Designing an antibody against YukD

The target is YukD, a small protein from Eubacteriales, and the binder is an antibody Fv. The site spans a strand surface bearing the target's F53, C55, L81 and I83, the stretch from E7 to Y17, neighbouring loops, and helical L41 and Y45. All structures and binding effects here are inferred by computation, and none is measured.

Target sequence: MEKILAEISVPAIGKSYDVFLPKSITVAQAIRMLNQVFEGLNTEYFKDASEMFLCDKDNGVIYNPEEQIWETRITNGSKLLLI

Starting binder: VH: QVQLPESGPRLVKPSETLSLTCSVSGESVSSGGNIWTWIRQHPGKGLEWIGNIYGVGITRYSPSLKTRLTISIDTSKNQFYLRLNSATAADTAVYYCARERYYEDDDGDNFFLMDVWGQGTTVTVSS VL: DIVMTQSPLSLPVTPGEPASISCRSSQSVQDAFGINFLDWYLQKPGQSPQLLIYLASNRFSGVPDRFSGSGSGTYFTLKISRVEAEDVGVYYCMQSFSKPLTFGQGTKVEIK

The predicted pose of the binder on its target:
């Protein structure tokens, strides 16, 4: 199973994490996975994964939830923002 | 130096749409790391967060206003907008636009700060 | 919605003396790492609000060191060690822990 390593900044909890993302999952599935990880840290903010977005931290591009990770520009060393 | 002047009609009739513009200078509205925000201040009262927009598409709205509220952005004009339908006297306020900027500190903590505010524009909703 | 309650609502002060403003939230604004999503703003007469303190205790750029913030969880304090005439205005706490962002009612600081 191919994965990429991305740095994901999560301002709602104020921290960044290095996260392995499987290339074959969609951006929406990645957000749901991240939501489950962070839910216990801020329950109200992470209660609805469909209200969350994954973005490129440097240029602000909002990744399409229906694309698979390999279909996006996300690659090893990408810096992402979960908001 | 970033500046955020607000503009729009000072008087809005009840049931009409309240429409405001925030003109951003000194920075692109499409710059990564920024959230563009509307805040209002009712006469003799405190501040109320209305909503914001990140990038060209992610909007968050105050639950009390969301059924009447649209926030949008025009990158070619370097502006973002507030539209509040079905105005009532309760919408009379000073309206501010603000920038929420992304910050990282030396400890690796990250957060948004509302670090630049416009000058404010007064809107009265009256017959 | 997280309700923010400030005390006092009006604070007459003598120049050179200290001032203290409290802010209480209806639920914790602290995350699991101890980060408190609580900011303080000052709105001087006829001006828009300006950021003073972020994340409970950090002074924003250009803010004099006579301003300090403290607290955690549900109770926070802004202190001015020696009030100056330019410090008059309305002080607001704000939480950014959850949406919607919410402000306290404001504390009006004025020279008596």
């Amino acid at each position: 199973m191919e994965k990429i390593l991305a740095e994901i900044s999560v301002p709602a909890i104020g921290k960044s994490y290095d996260v392995f993302l499987p290339k074959s999952i969609t951006v929406a599935q990645a957000i749901r996975m991240l939501n489950q990880v962070f839910e216990g840290l801020n329950t109200e903010y992470f209660k609805d994964a469909s209200e969350m977005f994954l973005c490129d931290k440097d240029n602000g591009v909002i990744y399409n939830p229906e694309e698979q990770i390999w279909e996006t520009r996300i690659t090893n060393g990408s810096k992402l923002l979960l908001i | 130096q970033v500046q955020l002047p607000e503009s729009g009609p000072r008087l809005v009739k009840p049931s009409e749409t309240l429409s405001l513009t925030c003109s951003v200078s000194g920075e692109s509205v499409s710059s990564g790391g920024n959230i563009w925000t509307w805040i209002r201040q009712h006469p003799g009262k405190g501040l109320e967060w209305i909503g914001n927009i990140y990038g060209v598409g992610i909007t968050r709205y105050s639950p009390s206003l969301k059924t009447r509220l649209t926030i949008s952005i025009d990158t070619s004009k370097n502006q973002f907008y507030l539209r509040l339908n079905s105005a009532t006297a309760a919408d009379t306020a000073v309206y501010y636009c603000a920038r929420e900027r992304y910050y990282e500190d030396d400890d690796g903590d990250n957060f948004f700060l509302m670090d630049v505010w416009g000058q404010g524009t007064t809107v009265t909703v009256s017959s | 919605d997280i309700v923010m309650t400030q005390s006092p609502l009006s604070l007459p002060v003598t120049p050179g003396e200290p001032a203290s403003i409290s802010c209480r939230s209806s639920q914790s604004v602290q995350d699991a790492f101890g980060i408190n999503f609580l900011d303080w703003y000052l709105q001087k007469p006829g001006q828009s609000p300006q950021l003073l303190i972020y994340l409970a205790s950090n002074r924003f750029s250009g803010v004099p060191d006579r301003f300090s913030g403290s607290g955690s969880g549900t109770y926070f304090t802004l202190k001015i060690s020696r009030v100056e005439a330019e410090d008059v205005g309305v002080y607001y706490c704000m939480q950014s822990f959850s949406k919607p962002l919410t402000f306290g009612q404001g504390t009006k600081v004025e020279i008596k």

Numbering runs sequentially along each chain, without an antibody numbering scheme. Each variant is compared with the parent sequence, the best design up to that point.

Could you tell me whether heavy-chain G32R + Y54T with light-chain I35Y weakens or strengthens the grip? It weakens the predicted grip greatly, and no reliable binding position emerges. In the parent, heavy-chain Y54 rests against the target's C55, L81 and I83, a hydrophobic patch that threonine may be too small to cover. The other substitutions add bulk near the target's D58 and G14, so blame cannot be assigned.

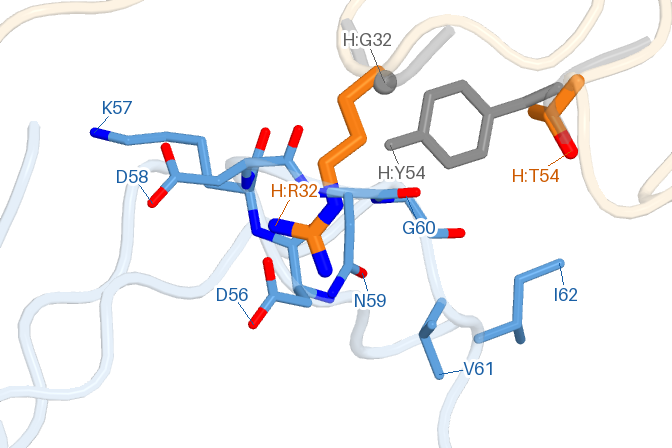
Heavy-chain Y54T + G32R laid onto the parent's pose near target residues D56 to I62, with old side chains gray, new ones orange and the target blue. Each close-up shows one of several predicted models, with close polar atoms joined by dashes; the description keeps to bonds found in a majority of the models.

Could heavy-chain G33A + E104W give a tighter hold? No, a far looser hold is predicted, with the binder's placement uncertain. Tryptophan cannot replace the salt bridge from E104 to the target's K57. G33 has no lasting target contact, but alanine might strain its loop, so either substitution could be responsible.

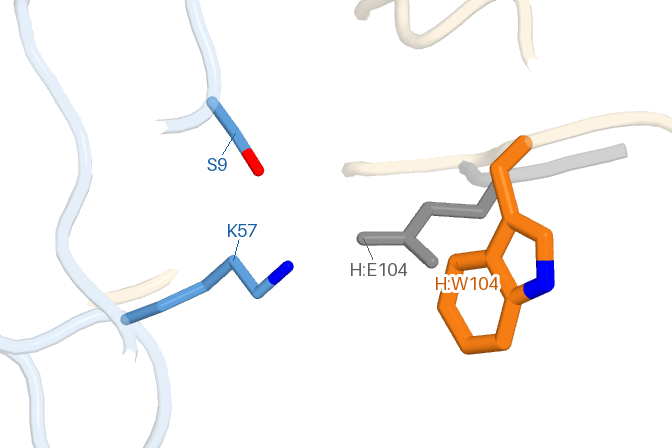
Heavy-chain E104W laid onto the parent's pose, beside the target's S9 and K57.

Is heavy-chain Y102L + N110L with light-chain D31T expected to bind less well than the parent? No; better binding is expected, and this becomes the parent sequence. Heavy-chain 102 trades contacts with the target's S9, K57 and L81 for one with P11. Heavy-chain 110 gives up hydrogen bonds to the target's K15 and S16, keeps its backbone bond to G14, and now lies against S9. Light-chain 31 stays on the target's I13 but sheds its charge. A less polar fit may help, though no substitution is isolated.

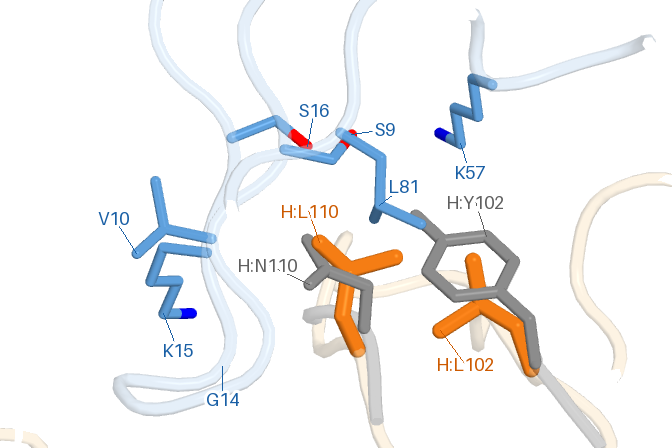
Heavy-chain N110L + Y102L among the target's S9, G14, K15, S16, K57 and L81.

What does heavy-chain Y54S + F112M with light-chain F97Y do to the interaction? It loosens the modelled interaction severely, leaving no trustworthy arrangement. Serine removes the ring that covers the target's hydrophobic patch. Methionine also replaces a ring against the target's P11, and tyrosine adds a hydroxyl near its N42, so several causes are possible.

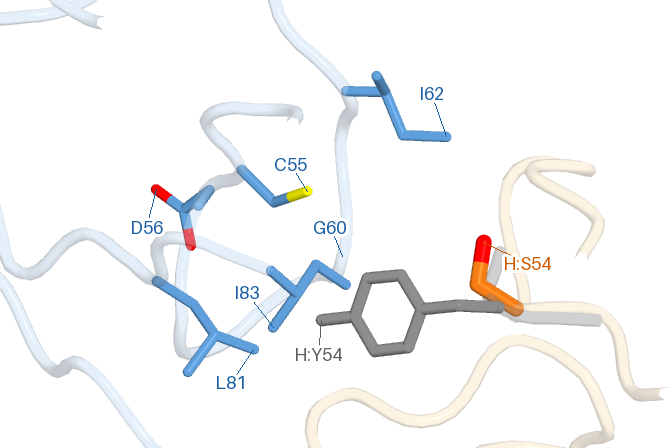
Heavy-chain Y54S laid onto the parent's pose, near the target's C55, I62, L81 and I83.

Does heavy-chain Y54S with light-chain F97W weaken or strengthen the grip? It weakens the computed grip greatly, again without a dependable placement. Heavy-chain F112 is intact this time, so suspicion falls on the shared Y54S, although a larger ring beside the target's N42 could also hurt.

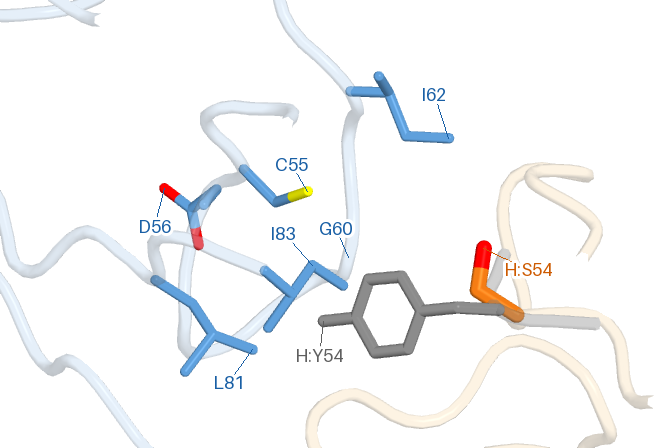
Heavy-chain Y54S laid onto the parent's pose, with the target's C55, D56, L81 and I83.

Could heavy-chain Y54V + I58T with light-chain T31S tighten the hold? No, the predicted hold is far looser and the complex is poorly defined. Valine is hydrophobic but has little of tyrosine's reach. Threonine puts a polar group where heavy-chain I58 meets the target's F53, I62 and I83, and serine offers less surface to its I13. Together they probably strip away too much nonpolar contact.

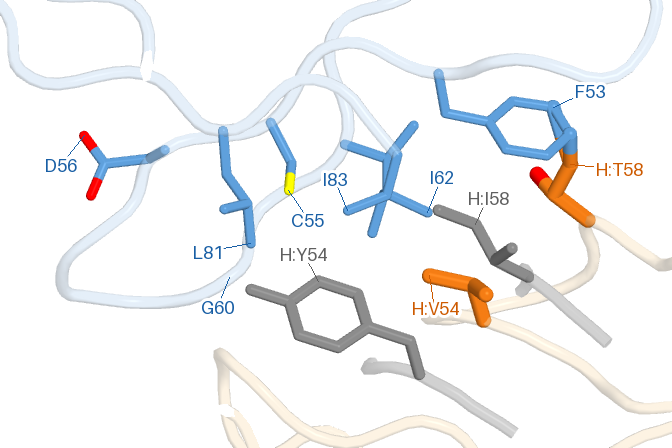
Heavy-chain Y54V + I58T beside the target's F53, C55, I62, L81 and I83.

Is weaker binding predicted for heavy-chain I35W? No; better binding is predicted, and the substitution is kept. Isoleucine makes no lasting contact with the target, whereas tryptophan reaches its I83. This substitution comes alone, so the gain is its own, probably because the broad ring extends the hydrophobic contact made by heavy-chain Y54 and I58.

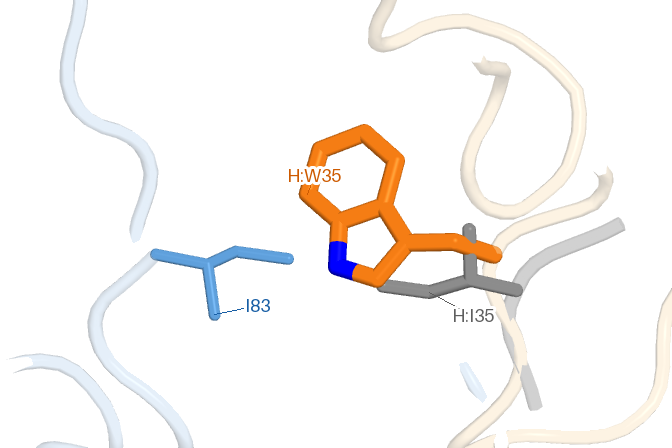
Heavy-chain I35W next to the target's I83.

How does heavy-chain G57R + D105N with light-chain F33L affect the interaction? It tightens the predicted interaction, and all of these carry forward. Arginine's long side chain lies against the target's I62, which glycine only grazes. Heavy-chain 105 stays clear of the target. Light-chain 33 keeps the target's K15 but leaves L41, which light-chain A32 now meets, and heavy-chain D107 gains a backbone hydrogen bond to K15. The credit cannot be divided.

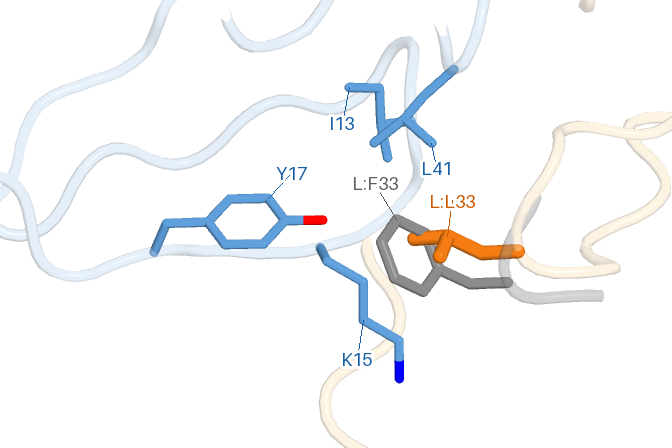
Light-chain F33L near the target's I13, K15, Y17 and L41.

Is the grip weakened or strengthened by light-chain A32G + P100H? It is predicted to strengthen, making this the parent sequence. Glycine loses alanine's packing against the target's L41 but keeps the backbone hydrogen bond, while position 100 has no steady contact either way. Heavy-chain R57 gains a hydrogen bond to the target's I62 backbone, and heavy-chain R60 shifts from its E51 backbone to Y45. The local contacts do not explain the gain; the binder may be settling differently.

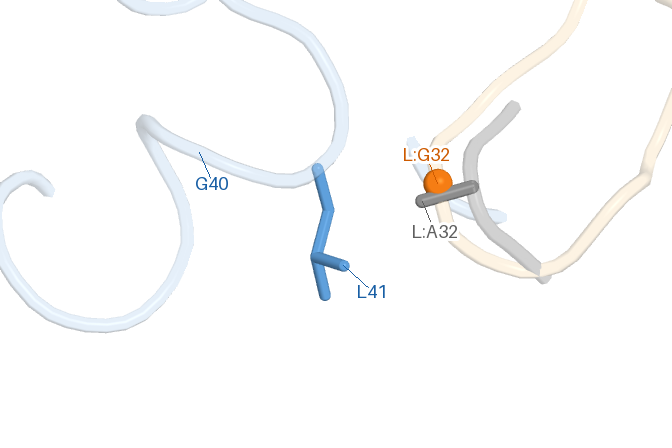
Light-chain A32G beside the target's G40 and L41.

Might heavy-chain E104D + L110N give a tighter hold? No, the modelled hold stays similar, and the parent stands. Aspartate keeps the salt bridge to the target's K57 and avoids the like charge of its E7. Asparagine restores hydrogen bonds to the target's K15 and S16, while heavy-chain D107 loses its bond to K15. Leucine at 110 therefore seems dispensable, at least alongside D104.

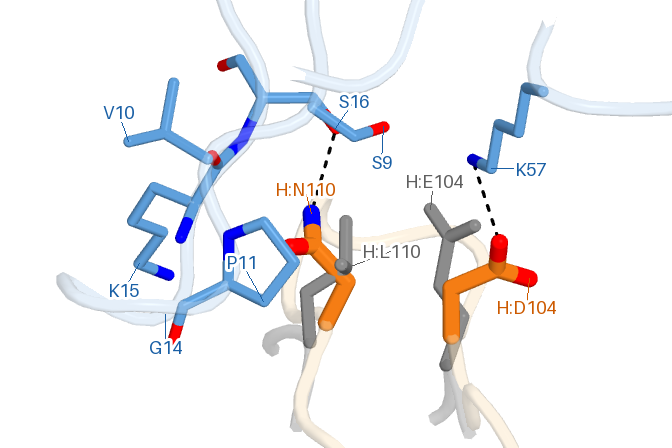
Heavy-chain L110N + E104D with the target's S9, G14, K15, S16 and K57.

Would heavy-chain G108Q be expected to bind less well? No, comparable binding is expected, and the parent is retained. Glycine and glutamine both merely brush the target's G14 and K15, so the added side chain seems to find nothing useful to hold.

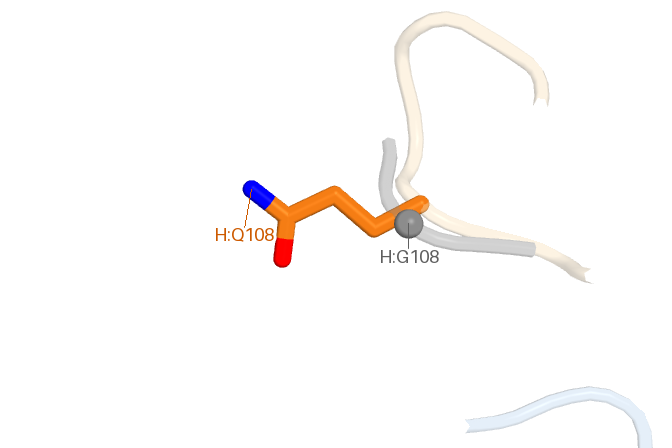
Heavy-chain G108Q, with no target residue close enough to be drawn.

What happens to the interaction with heavy-chain V56G + L110E and light-chain S98T? Nothing notable is predicted, and the parent stays. Glutamate keeps the backbone bond to the target's G14 and gains a hydrogen bond to S9 and a salt bridge to K57, but it loses leucine's packing and approaches the negative E7. Light-chain 98 leaves the target's E44, and heavy-chain 56 remains out of contact. Gains and losses may cancel.

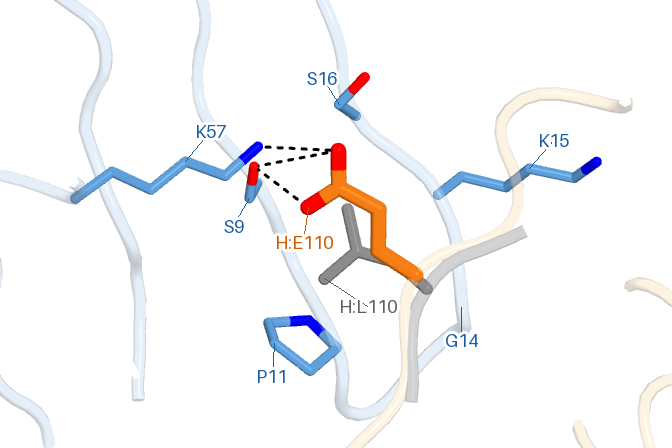
Heavy-chain L110E among the target's S9, G14, K15, S16 and K57.

Does light-chain L33I weaken or strengthen the grip? Neither; the computed grip is essentially unchanged, and leucine stays. In the current parent, leucine touches the target's L41, and isoleucine adds its I13 and K15. These similar hydrophobic side chains appear to serve equally well, despite the extra contacts.

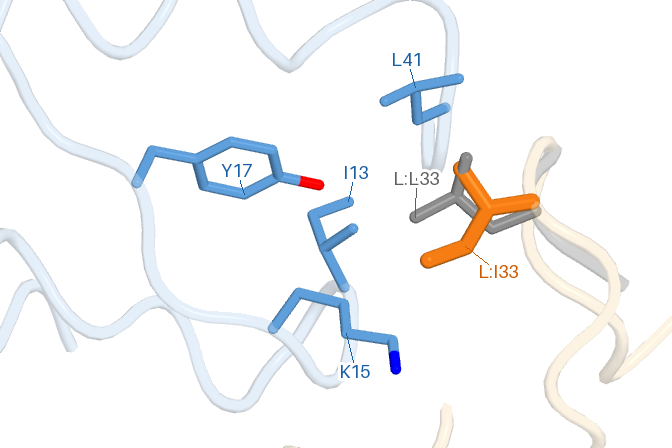
Light-chain L33I near the target's I13, K15, Y17 and L41.

Could heavy-chain G32Y + D109E with light-chain F97K make the hold tighter? No, a much looser hold is predicted, so the parent remains. Tyrosine meets the target's K57 but forfeits glycine's backbone hydrogen bond to D58. Glutamate, though still acidic, loses the salt bridge to the target's K15. Lysine gives up phenylalanine's contacts with the target's N42 and only skims E44. Heavy-chain Y54 and R60 also slip from the target's C55 and Y45 respectively, suggesting a broad disturbance.

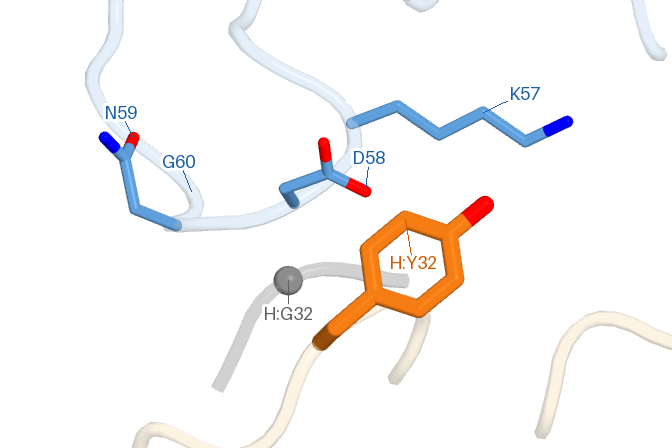
Heavy-chain G32Y beside the target's K57, D58, N59 and G60.

Is heavy-chain S31K + L110E with light-chain S98T predicted to bind less well? No, comparable binding is predicted, and the parent is kept. Lysine comes only faintly into contact with the target's D58, forming no salt bridge. Glutamate again exchanges packing for bonds to the target's S9 and K57 near the unfavorable E7, and threonine retreats from its E44. The trade again seems even.

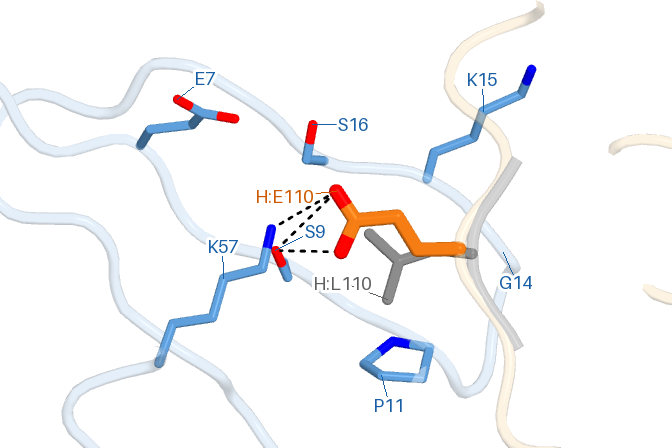
Heavy-chain L110E with the target's E7, S9, G14, K15 and K57.

The best design overall carries heavy-chain I35W + G57R + Y102L + D105N + N110L and light-chain D31T + A32G + F33L + P100H. It is predicted to bind far better than the start, with a confidently modelled interface.

Final binder: VH: QVQLPESGPRLVKPSETLSLTCSVSGESVSSGGNWWTWIRQHPGKGLEWIGNIYGVRITRYSPSLKTRLTISIDTSKNQFYLRLNSATAADTAVYYCARERLYENDDGDLFFLMDVWGQGTTVTVSS VL: DIVMTQSPLSLPVTPGEPASISCRSSQSVQTGLGINFLDWYLQKPGQSPQLLIYLASNRFSGVPDRFSGSGSGTYFTLKISRVEAEDVGVYYCMQSFSKHLTFGQGTKVEIK

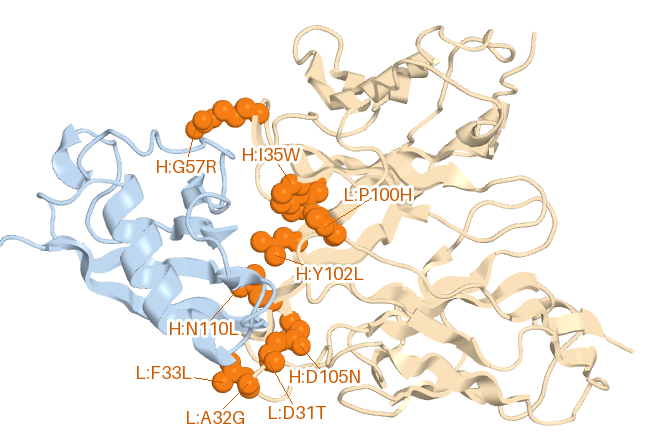
The whole final complex, with the target pale blue, the binder pale orange and side chains that differ from the start as orange spheres.

So what does YukD want from a binder? The predictions favor large hydrophobic side chains over its F53, C55, I62, L81 and I83, supplied by heavy-chain W35, Y54 and I58, with W35 the only gain traced to a single substitution. Heavy-chain L102 and F112 cover the target's P11, and light-chain L33, F37 and F97 meet its L41, I13 and N42 respectively. Around these, the favored design has acids at heavy-chain 104 and 109 facing the target's K57 and K15, and arginines at heavy-chain 57 and 60 reaching its I62 and Y45. Glycines at position 32 of the heavy and light chains bond to the target's D58 and L41 backbones respectively. Heavy-chain 110 accepts leucine, asparagine or glutamate, each keeping the backbone bond to the target's G14.

The predictions argue against shrinking heavy-chain Y54, adding bulk at heavy-chain G32, breaking the salt bridges or replacing light-chain F97. Every such variant fares far worse, though each carries other substitutions too.